Student: How does the starting design, an 87-residue helical minibinder, sit on its target, a bacterial BrnT family toxin?

Target: MDVYFVLNGVTFVWNEEKAWINPSNHDGVTFQQATEAFFDPFLVVVDASRNDEQRDAVIGLDRRWNLLYVVYIERENDIIRIISARKATRKEREYYES

Starting design: MVIEYMKKLRKYFDKIKAKLRRDGEAYEIDAVKAIFRRVADKFNELHAKSREALKRFGDKVLGALDDYVRGRITIDELLAKLEELLQ

Here is the predicted structure of the unmutated complex.
Amino acid sequence: MDVYFVLNGVTFVWNEEKAWINPSNHDGVTFQQATEAFFDPFLVVVDASRNDEQRDAVIGLDRRWNLLYVVYIERENDIIRIISARKATRKEREYYES
Amino acid sequence: MVIEYMKKLRKYFDKIKAKLRRDGEAYEIDAVKAIFRRVADKFNELHAKSREALKRFGDKVLGALDDYVRGRITIDELLAKLEELLQ
């Protein structure tokens, strides 16, 4: 089941079951928290494609200054589907800060 | 699309940092960071109101950033222009 969430006029969508499971797999990171990273002025977008599926990831800060790695797909009508979210690794943070 | 402007803002930020370092003006990086946060806040505000307003503001910002990167204006002129656009 898809959940729709609006932040700052941007529509996000995600699978309810994936969102429910994500915090238990990723140190408490929620998909609602992950949406905040998309509004970090210093966000970085990297290729996150797997198995011929084109995906991107945002590396960006949430409102509490946690650096997140958020895998997403851009959908029609500027809707963003969140696939997964976790804290950035040390190497990803170094890339973000460079 | 506000996220496209954020992506472009970051690309220009990287170019501006490189140019400031080459020009011996790395001490200006913190001022650029501060004004970029305000620009991003303006992107979010305008996106919530009007795509046309966002486009007009965003294109002017990106033009000023490009002018600095290409050497058409100085860092002081860039900062002043961005302050003007934020009014």

Tutor: It has no reliable placement on the toxin, so its contacts are unknown. All the structures and binding effects here are predicted rather than measured.

Student: The first step is F13→Y, in the binder's first helix. What does adding a hydroxyl do?

Tutor: Predicted binding is essentially unchanged. The pose stays uncertain with either ring, and the starting design remains the best design so far.

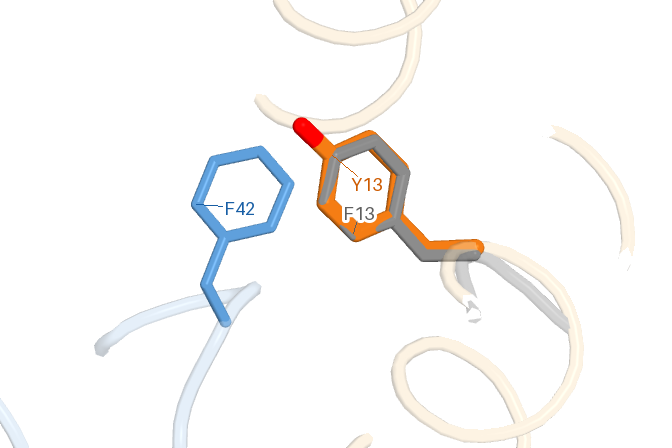
Binder replacement F13→Y with target F42, showing the old side chain in gray, the new one in orange and the target residue in blue. Each close-up shows one of several predicted models, with close polar atoms joined by dashes; the discussion ignores those that don't recur across predictions.

Student: What about F13→V with F36→I, in the binder's first and second helices? Neither ring has a known partner.

Tutor: That gives a predicted loss, again without a dependable pose. Trading two aromatic rings for smaller, beta-branched side chains may weaken the helices or their packing, but the two effects can't be separated.

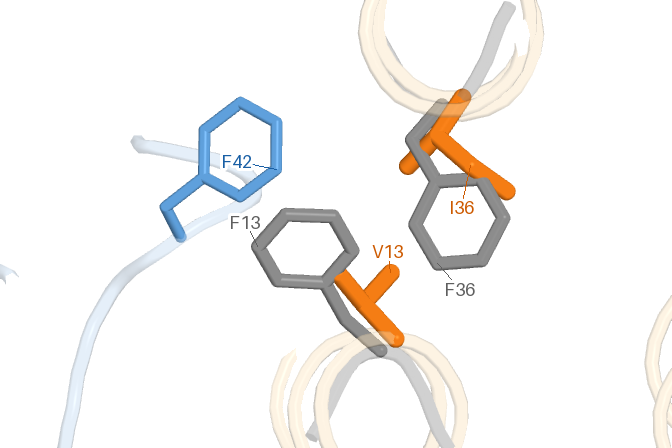
Binder replacements F13→V and F36→I with target F42.

Student: Back on the starting design, what if I3→W and R10→Y put aromatic rings into the first helix?

Tutor: The pair brings a predicted loss. The binder can't be placed with confidence before or after, so no contact explains it.

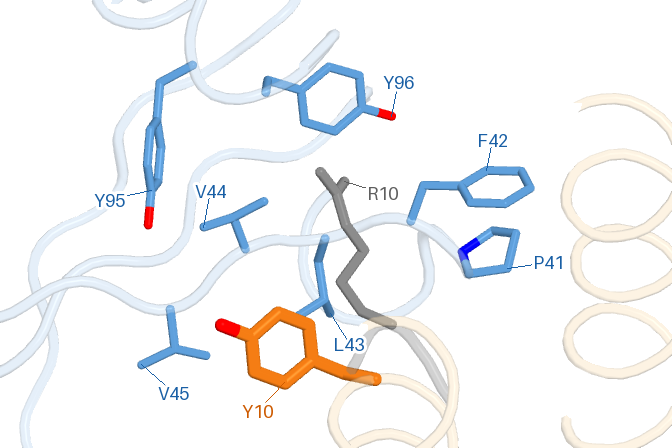
Binder replacement R10→Y with target residues including P41, F42, V44 and Y96.

Student: And M1→R, at the binder's N-terminus, with R10→I?

Tutor: Another predicted loss against the start, with the pose still unresolved. This step and the previous one both remove R10, which hints that the arginine is useful, though neither changes it alone.

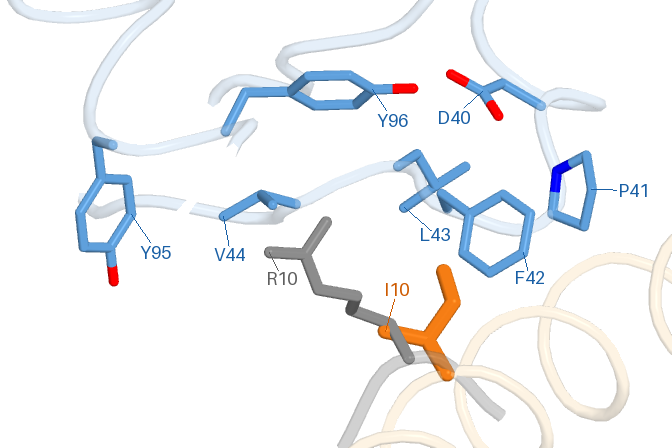
Binder replacement R10→I with target residues including P41, F42, V44 and Y96.

Student: K33→L removes a charge from the binder's second helix, where the lysine's contacts are unknown. How does it fare?

Tutor: It comes out as a predicted loss, so the starting design stays. Leucine yields no trustworthy placement either, leaving the cause open.

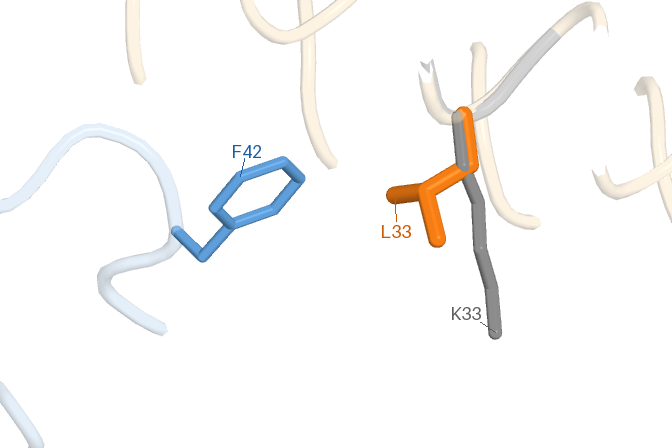
Binder replacement K33→L with target F42, the old binder overlaid on the new pose.

Student: I3→L only moves a branch on a first-helix side chain with no established contacts. Does that register?

Tutor: Yes, as a predicted gain, and this becomes the best design so far. The binder now takes a definite pose, with its L3 against target F38, L43, Y72 and I80. Leucine probably fits this hydrophobic patch better than isoleucine, and it also tends to favor helices more.

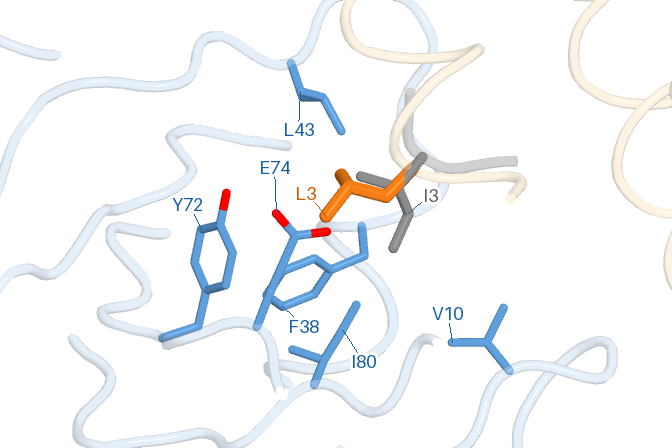
Binder replacement I3→L with target residues including F38, L43, Y72 and I80.

Student: With L3 kept, what does E45→A do? That glutamate, in the binder's second helix, has no lasting contact with the target.

Tutor: It produces a large predicted gain and is carried forward. Alanine makes no steady contact either, and a salt bridge from binder R51 to target D78 disappears, so the contacts don't explain the gain. Alanine may stabilize the helix or relieve an unfavorable charge.

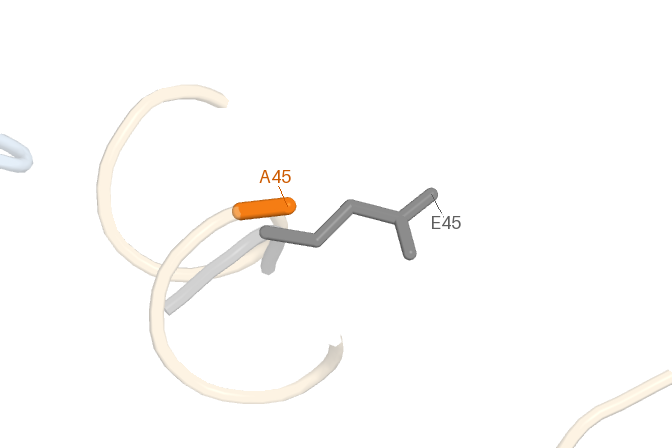
Binder replacement E45→A, with no target residue near enough to be drawn.

Student: Binder M6, in the first helix, rests against target F39, P41 and L43. What happens with M6→Y?

Tutor: A large predicted loss follows, and methionine stays. Tyrosine touches the same residues plus target D40, and the R51 salt bridge returns, but binder V2 loses contact with target V10. The rigid ring probably can't settle where flexible methionine does, and may shift the start of the helix.

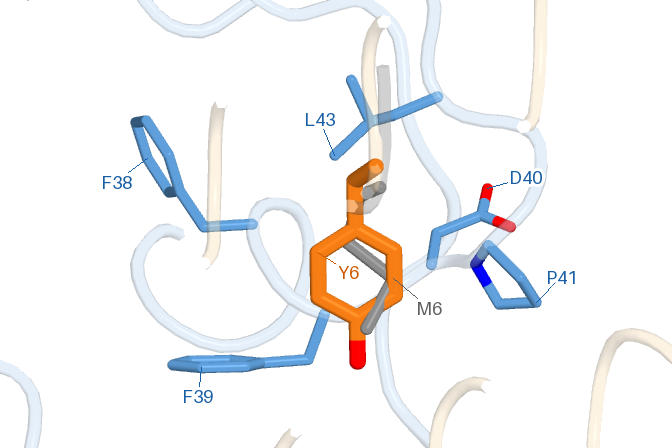
Binder replacement M6→Y with target F38, F39, D40, P41 and L43.

Student: Next, K17→R comes with L54→A. Binder K17, in the first helix, hydrogen-bonds to the backbone of target S98, while L54, in the third, has no regular partner on the target.

Tutor: Together they give a large predicted gain, and both join the best design so far. R17 bonds to the backbone of target E97 as well as S98, while A54 stays off the interface. Elsewhere, binder M6 picks up target D40, binder R51 regains target D78, and binder H47 loses target V10. Arginine's extra hydrogen-bond donors may suit the target's C-terminus, or alanine may let the helices settle differently. Neither can be credited alone.

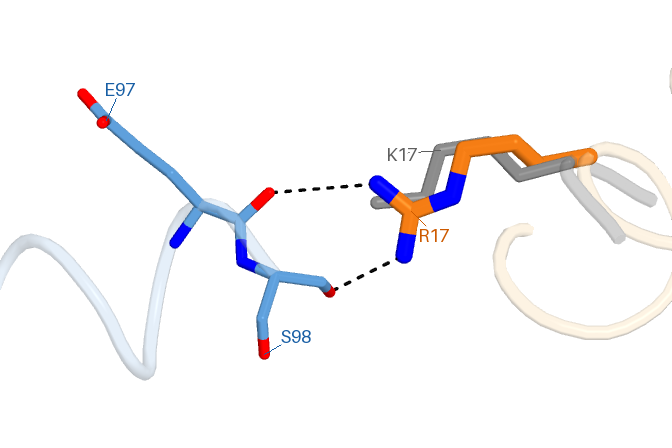
Binder replacement K17→R with target E97 and S98.

Student: Binder F13 and K33 both lie against target F42 in that design. What about F13→L with K33→T?

Tutor: The result is a predicted loss, so neither is kept. Both new residues still touch F42. Binder R37 trades target W65 for contact with P41 and a salt bridge to D40, and binder N44 adds a hydrogen bond to the backbone of target F39. However, binder R10 loses its backbone hydrogen bond with target P41. The smaller side chains may cover F42 less well, in a way the added contacts don't repay.

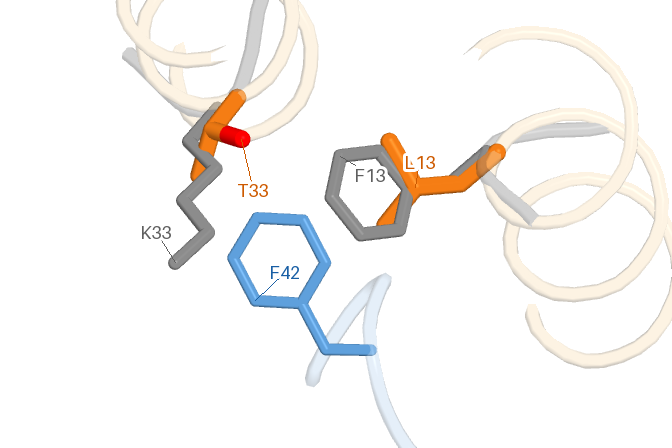
Binder replacements F13→L and K33→T with target F42.

Student: What does F13→Y do on this design, where the ring has target F42 as its neighbor?

Tutor: It makes no appreciable difference to predicted binding, and F13 stays. Tyrosine also leans on F42, suggesting that the ring does the work and the hydroxyl adds little.

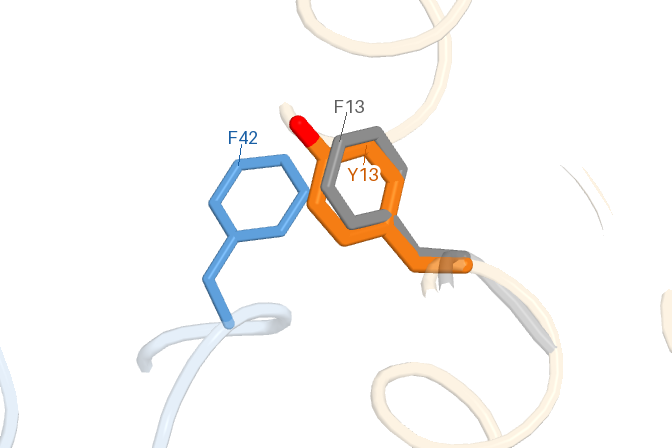
Binder replacement F13→Y beside target F42.

Student: Binder E4, in the first helix, sits near the like charge of target E74. How does E4→H turn out?

Tutor: The prediction stays level, so E4 remains. Histidine removes the like-charge pairing and hydrogen-bonds to E74, but water may screen this spot enough that neither matters much.

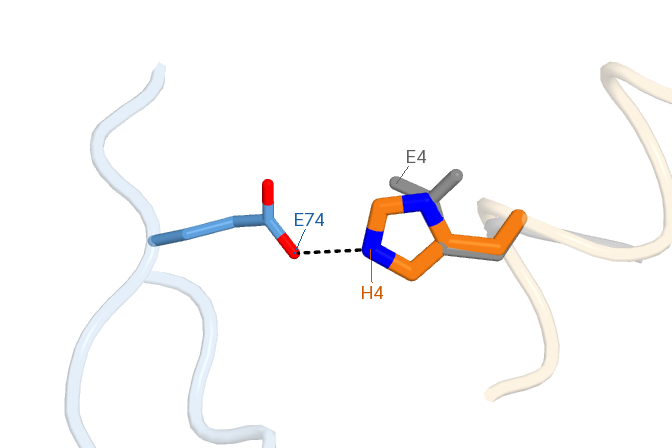
Binder replacement E4→H with target E74.

Student: And L3→S? The binder's leucine currently touches target F38, L43 and Y72.

Tutor: That causes a large predicted loss, and leucine is retained. Serine only grazes target F38 and E74, and is probably too small and polar to cover the patch. Since isoleucine also trails leucine, both shape and hydrophobicity seem to count.

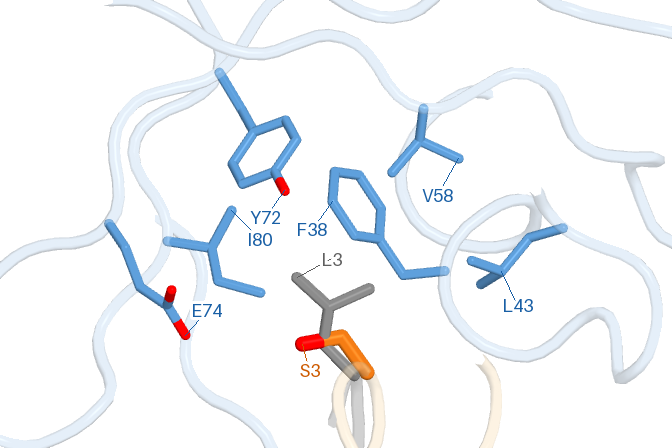
Binder replacement L3→S with target residues including F38, L43, Y72 and E74.

Student: E4→R reverses the binder's charge next to target E74. What does that bring?

Tutor: Neither a gain nor a loss is predicted, and it isn't adopted. Arginine merely brushes target E74 and D78 without forming a salt bridge. Glutamate, histidine and arginine fare alike, so charge here appears unimportant.

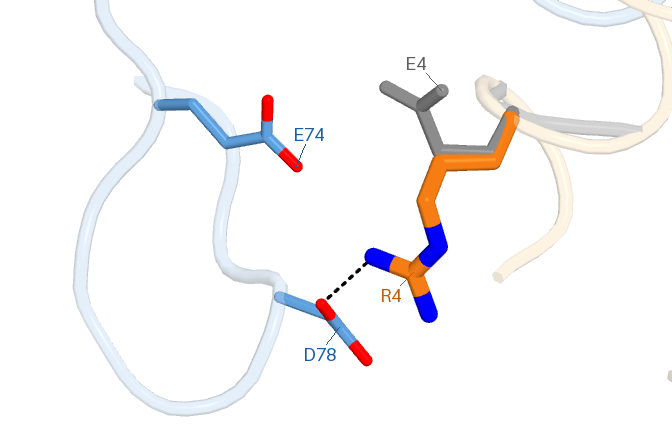
Binder replacement E4→R with target E74 and D78.

Student: What about R17→H, where the binder's arginine bonds to the backbone of target E97 and S98?

Tutor: Predicted binding holds about steady, and R17 stays. Histidine keeps no consistent target contact, so those bonds seem dispensable. That cautions against assigning the earlier paired gain to arginine. L54→A may have mattered, though it isn't tested alone.

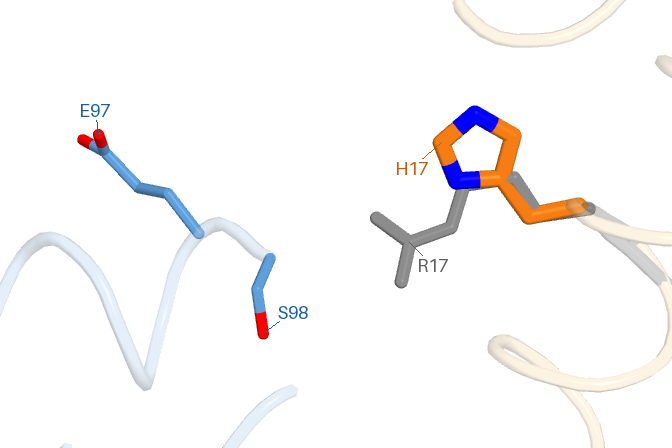
Binder replacement R17→H with target E97 and S98.

Student: Binder N44, in the second helix, sits against target N8 and F39. How does N44→R compare?

Tutor: It shows a predicted loss and is dropped. Arginine keeps both contacts and adds a hydrogen bond to the F39 backbone, while binder M6 loses target D40. The long, charged side chain may disturb nearby packing.

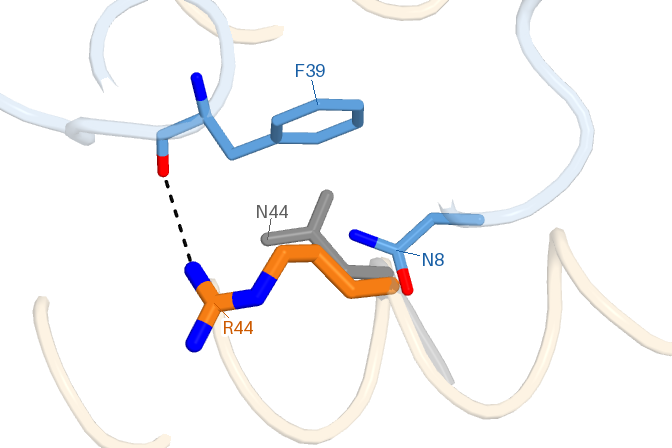
Binder replacement N44→R with target N8 and F39.

Student: A45→V and A64→V enlarge alanines in the binder's second and third helices, neither in steady contact with the target. Any effect?

Tutor: Little change is predicted, so both alanines remain. The valines don't engage the target either. If the two effects aren't cancelling, the earlier gain at position 45 may owe more to removing glutamate than to alanine itself.

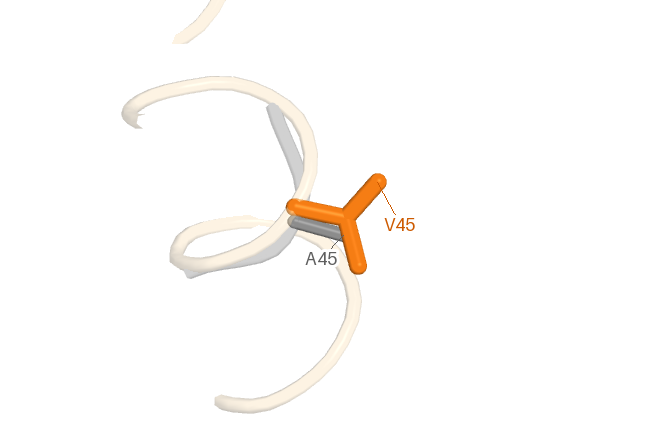
Binder replacement A45→V, with no target residue close enough to show.

Student: What about R37→Y with N44→H, both in the binder's second helix? R37 lies against target F42 and W65, and N44 against target N8 and F39.

Tutor: The pair is about neutral in the predictions and isn't kept. Y37 retains the arginine's partners and adds target P41. H44 retains the asparagine's and bonds to the F39 backbone, while binder L9 loses target P41. These shifts may offset one another. The same F39 bond appears in two losing variants, so it seems no guarantee of a gain.

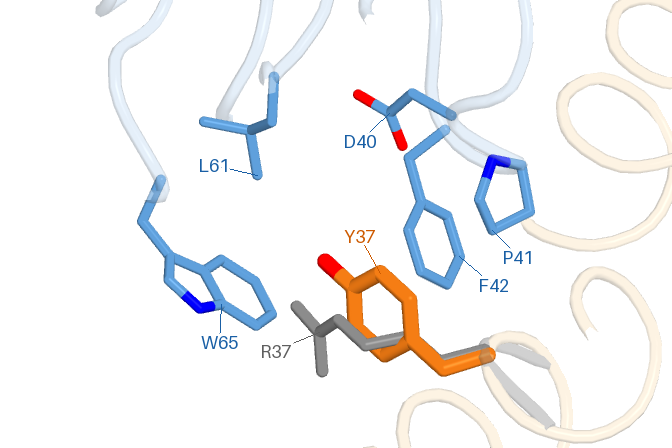
Binder replacement R37→Y with target residues including P41, F42 and W65.

Student: Which design is best overall?

Tutor: The one carrying I3→L, K17→R, E45→A and L54→A, with a large predicted gain over the start and a confidently modelled interface.

Its sequence is: MVLEYMKKLRKYFDKIRAKLRRDGEAYEIDAVKAIFRRVADKFNALHAKSREAAKRFGDKVLGALDDYVRGRITIDELLAKLEELLQ

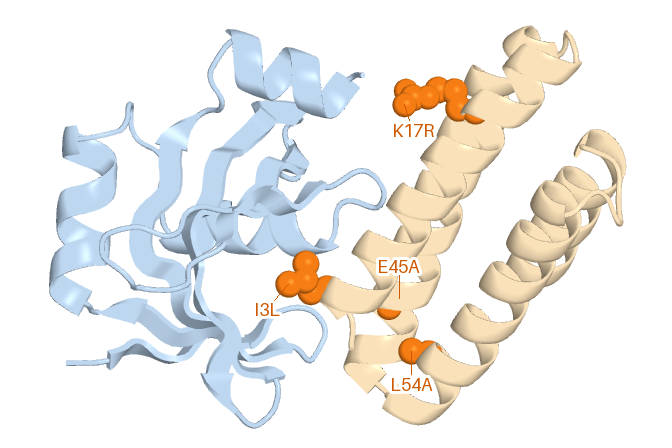
The whole final complex, with the target in pale blue, the binder in pale orange and the side chains that differ from the start as orange spheres.

Student: So what does this target want from a binder?

Tutor: The predictions favor well-fitted hydrophobic side chains on the first helix: leucine at binder position 3 against target F38, L43 and Y72, and flexible methionine at 6 against target F39, D40, P41 and L43. Target F42 is surrounded by binder R10, F13, K33, F36 and R37, and R10 also hydrogen-bonds to the backbone of target P41, F42 and Y96. Arginine at 10, an aromatic ring at 13 and lysine at 33 look worth keeping, though much of that evidence comes from paired replacements or uncertain poses.

Away from the interface, the predictions favor a small, uncharged residue at binder position 45, and possibly alanine at 54. Positions 4 and 17 tolerate the polar alternatives tried on the best design. They disfavor serine or isoleucine at 3, tyrosine at 6, arginine at 44, and shrinking several side chains around target F42 at once. An extra hydrogen bond or salt bridge is a poor guide to predicted binding here, especially if it costs existing packing.